The target is UDP-N-acetylglucosamine kinase.

Target sequence: MSDQEKIMLPEVMVFAGPNGSGKSTITRMAKTVGIYINADDIKKSSLCTDMEAAIKAEELREKALSDKIDFTFETVLSTERNLNLLKRAKENDYFIRGIYVLTASSEINIARVKVREASGGHGVPEDKIRSRYDKALALVPELVQICDILHIYDNSEKPFRIFKKRKDVYYRWENAFWDAEAIEALTGISEYSHYPKA

Starting binder sequence: DDDDEEELEQFFLNNPSEAEQELFLDEIDAKVLRMKKPNGIEFLERMIAKTEEIREKMGGKLEEAFRYVLAFLSHLLHYVTHHL

The predicted pose of the binder on its target:
Amino acid sequence: MSDQEKIMLPEVMVFAGPNGSGKSTITRMAKTVGIYINADDIKKSSLCTDMEAAIKAEELREKALSDKIDFTFETVLSTERNLNLLKRAKENDYFIRGIYVLTASSEINIARVKVREASGGHGVPEDKIRSRYDKALALVPELVQICDILHIYDNSEKPFRIFKKRKDVYYRWENAFWDAEAIEALTGISEYSHYPKA
Amino acid sequence: DDDDEEELEQFFLNNPSEAEQELFLDEIDAKVLRMKKPNGIEFLERMIAKTEEIREKMGGKLEEAFRYVLAFLSHLLHYVTHHL
Repeated sequence: MSDQEKIMLPEVMVFAGPNGSGKSTITRMAKTVGIYINADDIKKSSLCTDMEAAIKAEELREKALSDKIDFTFETVLSTERNLNLLKRAKENDYFIRGIYVLTASSEINIARVKVREASGGHGVPEDKIRSRYDKALALVPELVQICDILHIYDNSEKPFRIFKKRKDVYYRWENAFWDAEAIEALTGISEYSHYPKA
Repeated sequence: DDDDEEELEQFFLNNPSEAEQELFLDEIDAKVLRMKKPNGIEFLERMIAKTEEIREKMGGKLEEAFRYVLAFLSHLLHYVTHHL
């Protein structure tokens, strides 16, 4: 295969979802693109504060965008900051691929964060987990509109895909926690196509 | 290319979970959507042929995974042929 058969457009891949949803379960299974930008990795590899690591991660994302290179990053996506980054990427001809990981309830997220904290991990106050869960889910409809491909996984028990966007085609899969009405409320999408493994 | 076929072979040998199958097919989907039409068709035809070859080697193991992957690849080939 020649170089002309390779993908021409730059790609950004985003793993998104509320704190404690288990994004790491999904990131271990997926092949990423380009450089992998993660504030926790930056903090681990250098003697810096959480704030300094977050600023550096933002600088790396902005540089990758301006250089038109492939990159992958993780975000809670509870504010518009990274959503605006993705919009600018789209304006600059990036292919946008998203994987969103959530749970049925912020109470699951709270419980998981408490276990992580008890094991020596970083803690997050309960009220922030609840508010970020709500804010993150509120931004999902806009993420759906931005992405060229988007998968949404419910990780309440084990990873279960409930939604896929592929260009202008949408698919859904219901489970015990996410019925058709709930998926429509989450995504803003009401018309779905038949998926080959239906 | 040879790297893609090798990746496909390792994917099946690793006894992939349902989520791993979905994520692997997402990778293929993204790659195809970024290719020019003739390249996408050629790529998918090679991947289908290789999947059938691996299926024969595995002698009936992982049949549900093979059916899913083949159904997906066939659907994607149809899409590229008729919608791009």

Every structure and outcome here is a computational prediction, and none has been tested by experiment.

## Mutant 1: A30E

Problem: A30, on the binder's helix 2, rests against target R97. What does the mutation A30E do?

Solution: The modelled interface deteriorates, and the starting design remains the current lead. Glutamate might seem a natural partner for arginine, but the mutant cannot be placed reliably on the target. The site may not accept the extra size or negative charge.

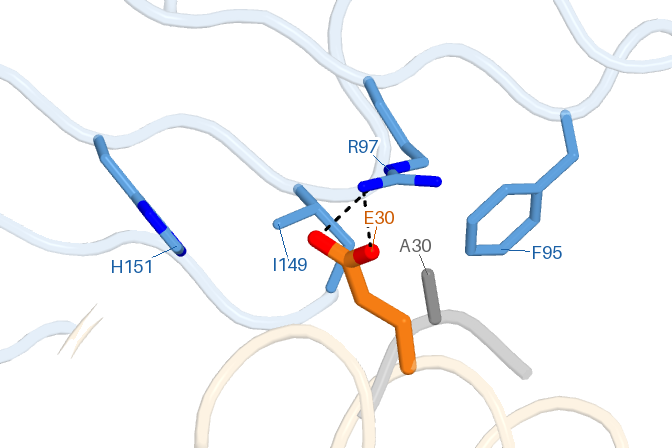
A30E near target F95, R97 and I149, with the old side chain gray, the new one orange and target residues blue. Only one of the repeated predictions is pictured each time, with dashes for its possible hydrogen bonds; the text follows the consensus of the predictions, so the two can differ.

## Mutant 2: E27K

Problem: Binder E27, on helix 2, packs against target K31 and forms a salt bridge with it. How does the charge reversal E27K fare?

Solution: The prediction is essentially unchanged, and the mutation is not kept. Binder K27 still lies against target K31 despite their like charges, which suggests that this salt bridge contributes little.

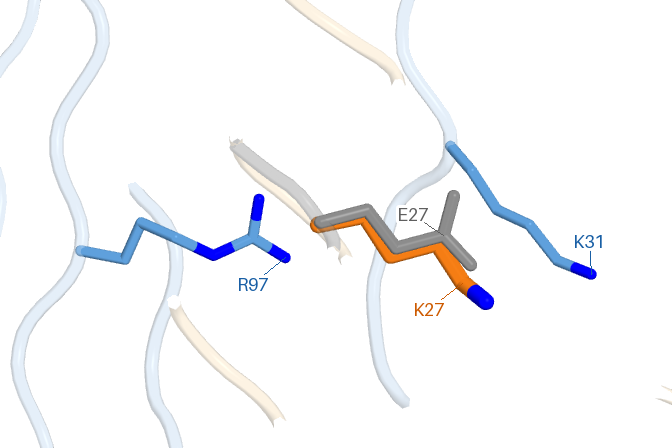
E27K beside target K31 and R97.

## Mutant 3: L23H and R34K

Problem: On binder helix 2, L23 touches target I26, M29, A30 and Y153. Binder R34 forms salt bridges with target E11 and D70, hydrogen-bonds to the L9 backbone and contacts I7 and F95. What follows from L23H with R34K?

Solution: The pair is computed to be unfavorable and is dropped. Binder H23 touches only target M29, while binder K34 retains only target E11 and F95. Histidine probably suits the hydrophobic patch less well, and lysine lacks arginine's broad array of hydrogen-bond donors. Either could be responsible.

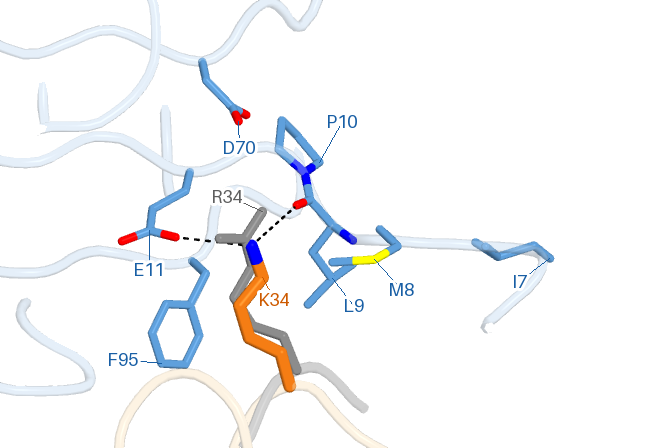
R34K among target I7, L9, E11, D70 and F95.

## Mutant 4: A30E and Y68F

Problem: Binder Y68, on helix 4, hydrogen-bonds to target R161 and leans on Y195 and K197. What if Y68F accompanies A30E, at the position facing target R97?

Solution: A large predicted loss rules the pair out, and no dependable binding arrangement emerges. Since this fares worse than A30E alone, removing the tyrosine hydroxyl may carry its own cost.

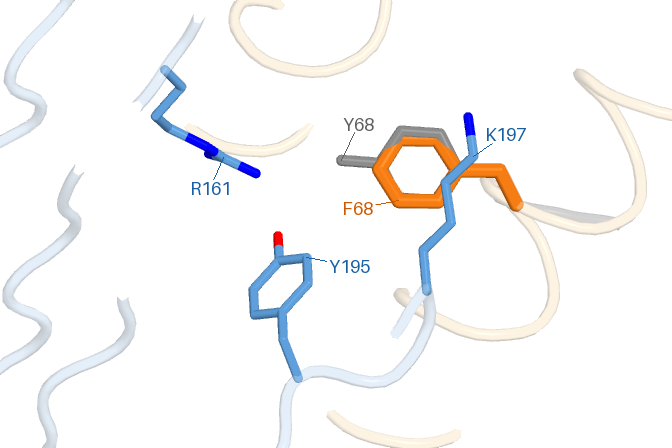
Y68F overlaid on the current lead's pose, near target R161, Y195 and K197.

## Mutant 5: E20V and K31W

Problem: On binder helix 2, E20 touches target M29, while the binder's own K31 has no consistent target partner. Do the hydrophobic mutations E20V and K31W help or hurt?

Solution: The modelled interface deteriorates sharply, and neither is kept. The binder's placement becomes uncertain, so contacts cannot explain the result or single out either mutation.

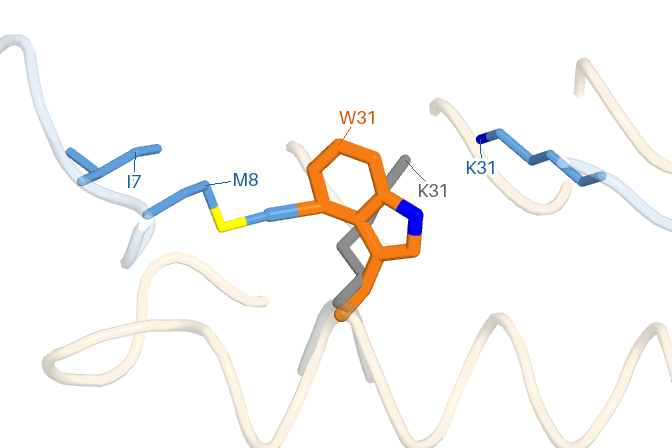
Binder K31W with target I7, M8 and K31.

## Mutant 6: A30D and L76Y

Problem: Binder A30 sits against target R97, and binder L76, on helix 4, grazes target R166. What comes of A30D with L76Y?

Solution: This mutant is computed to be strongly unfavorable and is discarded. It has no trustworthy docked structure. The result fits the idea that binder position 30 tolerates acids poorly, although the bulkier tyrosine may also contribute.

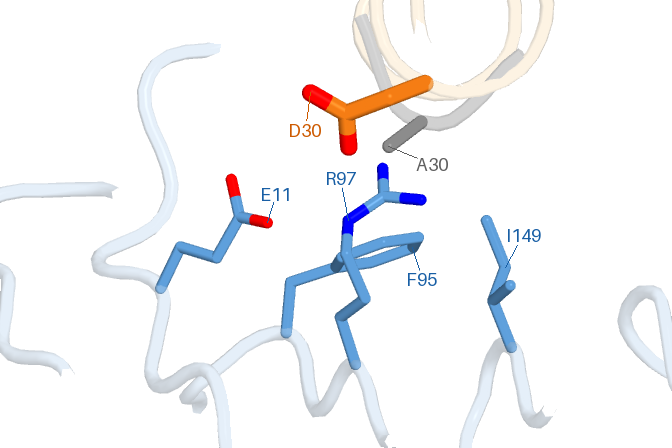
A30D near target E11, F95, R97 and I149.

## Mutant 7: D1S and E20Q

Problem: Binder D1, in the N-terminal loop, makes no lasting target contact, and binder E20 touches target M29. What is the effect of removing both charges through D1S and E20Q?

Solution: The result is a predicted gain, and this mutant becomes the current lead. Binder Q20 still touches target M29, binder S1 stays free, and helix 4 loses packing against target Y195. These contacts do not explain the gain, and neither mutation can be credited alone.

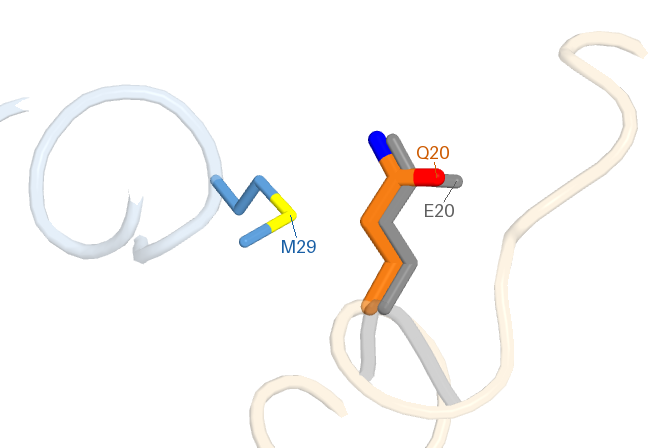
E20Q beside target M29.

## Mutant 8: E64W and Y79V

Problem: On binder helix 4, E64 has no regular target partner and Y79 lies against target R166. How do E64W and Y79V change things?

Solution: The modelled interface holds about level, so the current lead stays. Binder W64 finds no partner, and binder V79 only brushes target R166. A large ring at position 79 appears dispensable.

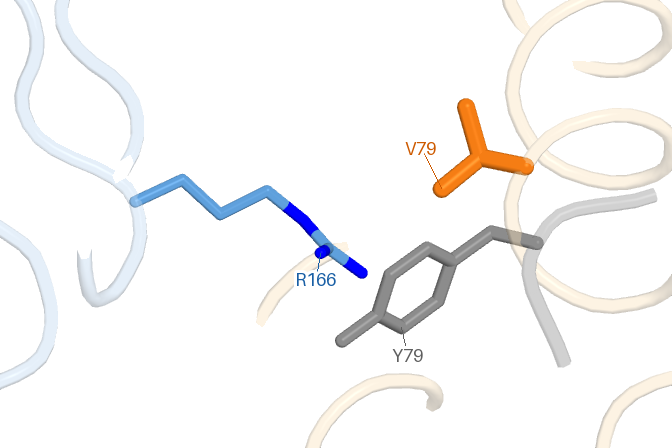
Y79V beside target R166.

## Mutant 9: D26K and Y68W

Problem: Binder D26, on helix 2, now forms a salt bridge with target R97 and a hydrogen bond with H151. Binder Y68 skims target R161 and Y195. What happens with D26K and Y68W?

Solution: The predicted loss is large, and both are dropped. No reliable complex is found. Lysine could be repelled by target R97, or tryptophan could be too bulky, but the two effects cannot be separated.

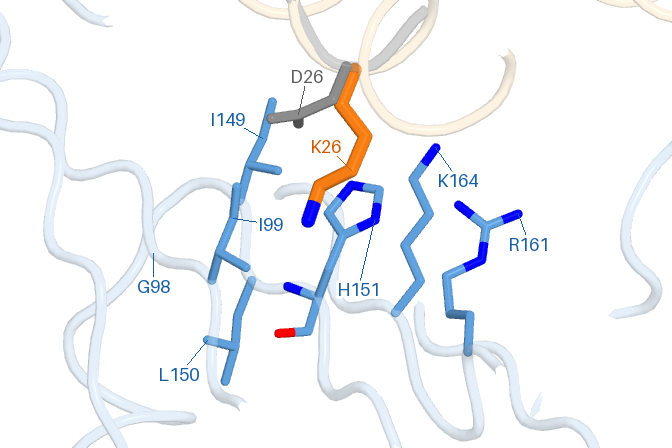
D26K overlaid on the current lead's pose, near target I149, H151, R161 and K164.

## Mutant 10: E22R and A71L

Problem: Binder E22, on helix 2, hydrogen-bonds to target Y153 and contacts R161. Binder A71, on helix 4, has no stable target contact. How does E22R with A71L compare?

Solution: The modelled interface deteriorates, leaving the current lead in place. Binder R22 loses the hydrogen bond and brings positive charge close to target R161. That plausibly outweighs the new contact between binder L71 and target P196.

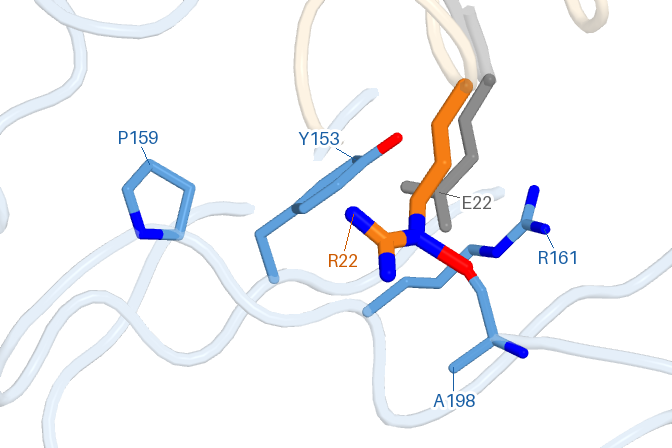
E22R near target Y153, P159 and R161.

## Mutant 11: Q20E and L23Q

Problem: Binder Q20 touches target M29, and binder L23 nestles among target I26, M29, I99 and Y153. What do the reversion Q20E and the mutation L23Q produce?

Solution: Together they are computed to be unfavorable and are not adopted. Binder E20 loses steady contact, and binder Q23 only grazes target M29, A30 and K31. As with L23H, a polar side chain seems a poor match for this hydrophobic patch, though the reversion may share the blame.

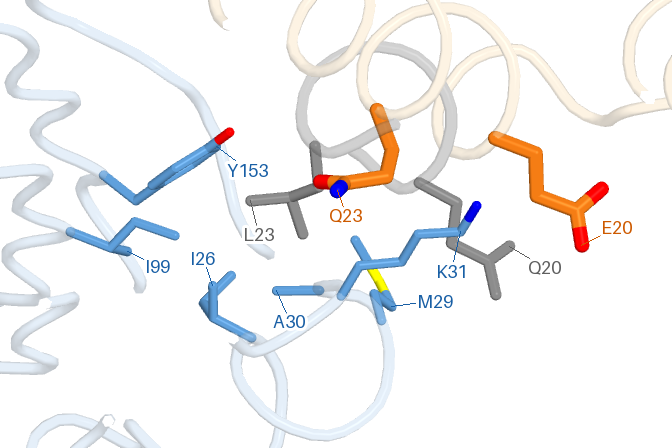
L23Q and Q20E with target I26, M29, I99 and Y153.

## Mutant 12: D26Q and H83N

Problem: Binder D26 pairs with target R97 and hydrogen-bonds to H151, while binder H83, on helix 4, has no persistent target contact. Where do D26Q and H83N take the design?

Solution: The modelled interface improves, and both mutations enter the current lead. Binder Q26 packs against target H151 and hydrogen-bonds to Y153, while binder E27 switches its salt bridge from target K31 to R97. The longer, neutral amide may fit this site better, but H83N could also matter.

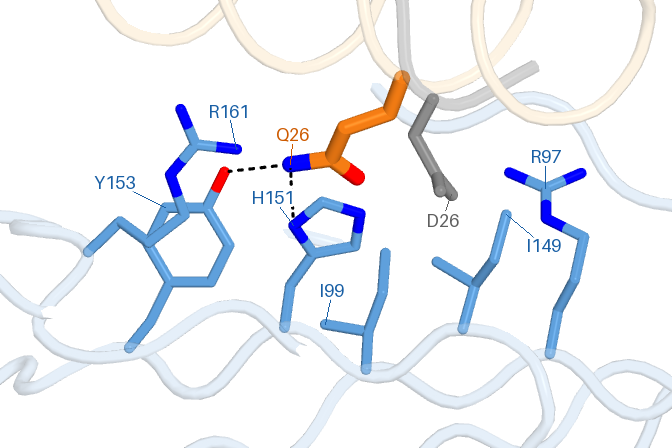
D26Q among target R97, H151 and Y153.

## Mutant 13: D29E and R34Y

Problem: Binder D29, on helix 2, forms salt bridges with target K164 and R166. Binder R34 engages target M8, E11, F95 and the L9 backbone. What results from D29E with R34Y?

Solution: A steep predicted loss follows, and the pair is set aside. The binder has no convincing placement. Tyrosine cannot reproduce arginine's salt bridge to target E11, though this mutant alone cannot show which mutation is responsible.

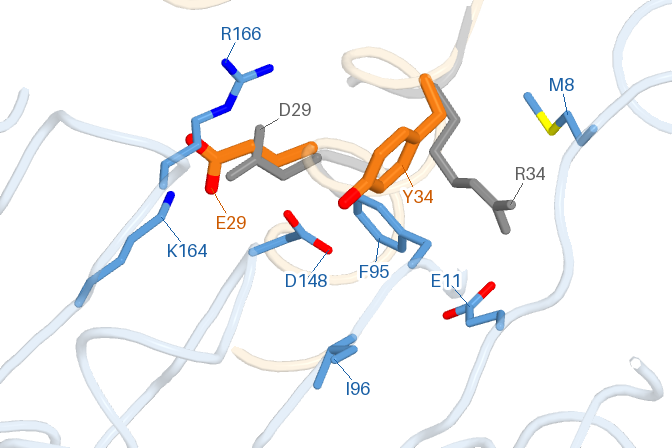
R34Y and D29E overlaid on the current lead's pose, near target E11, F95, K164 and R166.

## Mutant 14: D29E

Problem: Binder D29 bridges target K164 and R166 and also packs against the latter. What does D29E do by itself?

Solution: It is computed to be strongly favorable and joins the current lead. Binder E29 keeps both salt bridges and reaches target I149, while binder R34 regains a salt bridge with target D70. The extra methylene probably adds packing and positions the charge better. Mutant 13 differs from this one only by R34Y, which points to that mutation as the cause of its loss.

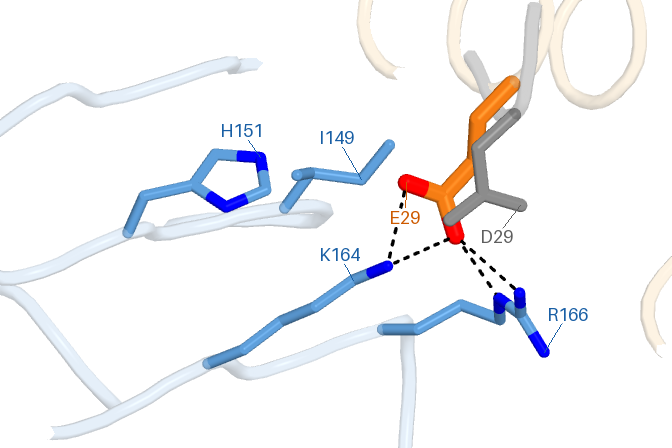
D29E with target I149, K164 and R166.

## Mutant 15: A19M and A30E

Problem: On binder helix 2, A19 touches target M29, and binder A30 still meets target R97. How do A19M and A30E perform in this background?

Solution: The modelled interface deteriorates, so neither is retained. Binder M19 spreads across target M29, Y153 and P159, but binder E30 presses against target E11 as well as R97. Repulsion from E11 would fit the losses in all the mutants with an acid at position 30. The value of A19M alone is unknown.

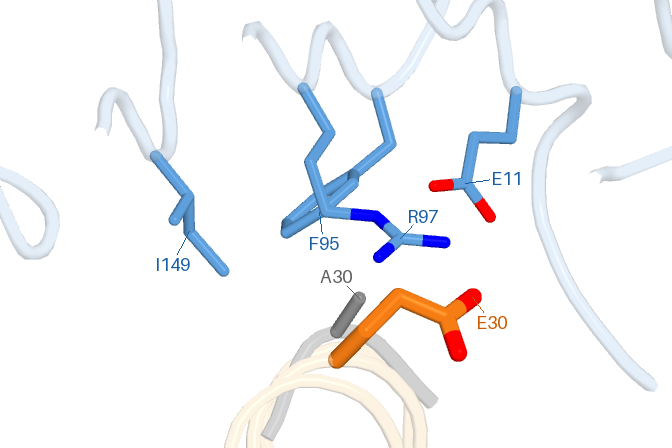
A30E among target E11, F95, R97 and I149.

## Mutant 16: E29D and L76I

Problem: Binder E29 contacts target I149, K164 and R166, and binder L76 lightly touches that same arginine. What happens when E29D is combined with L76I?

Solution: The outcome is a predicted loss, and the current lead stands. Binder D29 keeps all those partners, and binder I76 packs against target R166 while binder Y79 loses that contact. The contacts offer no clear explanation, but the result agrees with the preference for glutamate in mutant 14.

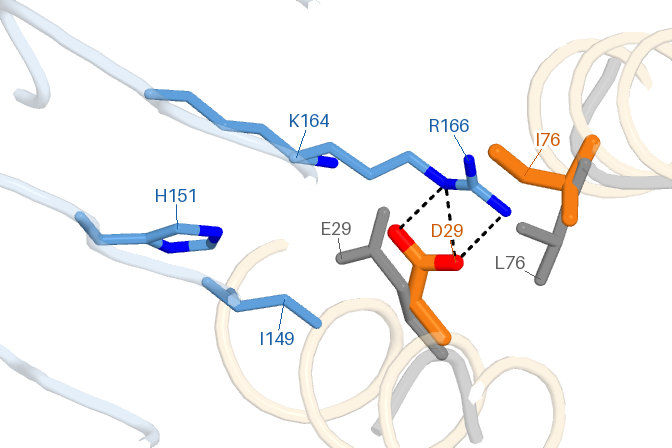
E29D and L76I near target I149, K164 and R166.

## Mutant 17: R34Y and H75E

Problem: Binder R34 hydrogen-bonds to the backbone of target M8 and L9, pairs with E11 and D70, and lies against F95. Binder H75, on helix 4, rests on target P196. What do R34Y and H75E bring?

Solution: The modelled interface deteriorates markedly, and both are rejected. Binder Y34 touches target M8 and F95 but makes none of arginine's polar interactions. A new salt bridge from binder E75 to target R166 apparently cannot compensate.

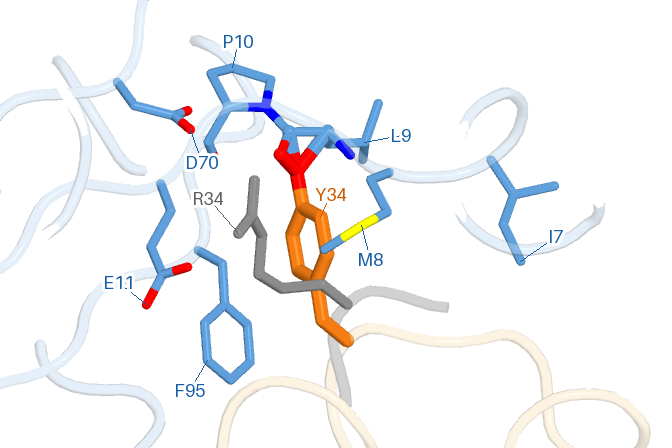
R34Y among target M8, L9, E11, D70 and F95.

## Mutant 18: H75S

Problem: Binder H75 sits against target P196. What changes when H75S shrinks the side chain?

Solution: The mutation is computed to be roughly neutral and is not carried forward. Binder S75 still touches target P196, and binder Y79 gains a hydrogen bond to target D168. The histidine ring seems unnecessary here.

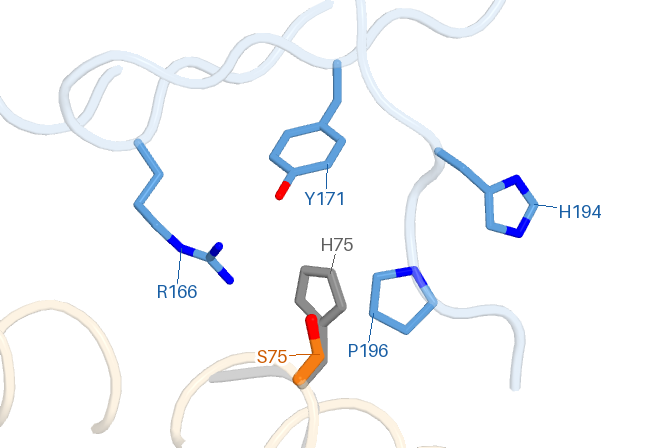
H75S near target R166, Y171 and P196.

## What the target wants from a binder

The best design overall is mutant 14, which carries D1S, E20Q, D26Q, D29E and H83N. It shows a large predicted gain over the start, and its interface is modelled with confidence.

Final binder sequence: SDDDEEELEQFFLNNPSEAQQELFLQEIEAKVLRMKKPNGIEFLERMIAKTEEIREKMGGKLEEAFRYVLAFLSHLLHYVTHNL

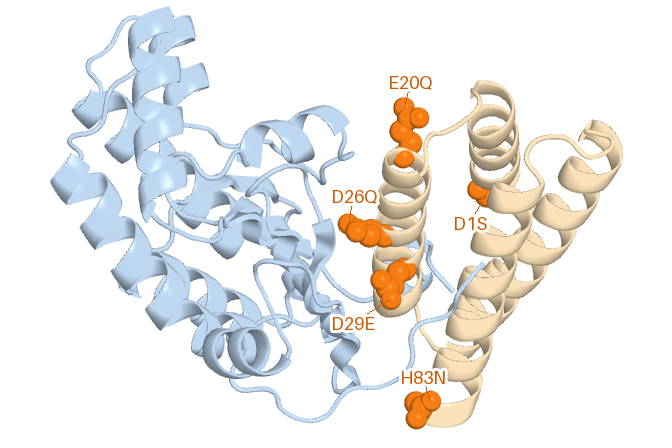
The final complex, with the target pale blue, the binder pale orange and side chains that differ from the start as orange spheres.

The predictions favor an interface carried by binder helix 2. The clearest preferences are arginine at position 34, to engage target E11, D70 and the M8 and L9 backbone, and glutamate at 29, to bridge target K164 and R166 while packing against I149.

Evidence from paired mutations also favors leucine at binder position 23 against the patch around target M29, glutamine at 26 for hydrogen bonds to target H151 and Y153, and glutamate at 22 beside target R161. Alanine at 30 is preferred to the acids tried. Binder L33 packs against target F95, I149 and R166, though no mutant tests it. Binder positions 27, 75 and 79 appear more tolerant.

The predictions argue against an acid at binder position 30 and against tyrosine at 34. Less certainly, they disfavor lysine at 34, polar side chains at 23, and positive charges at 22 or 26.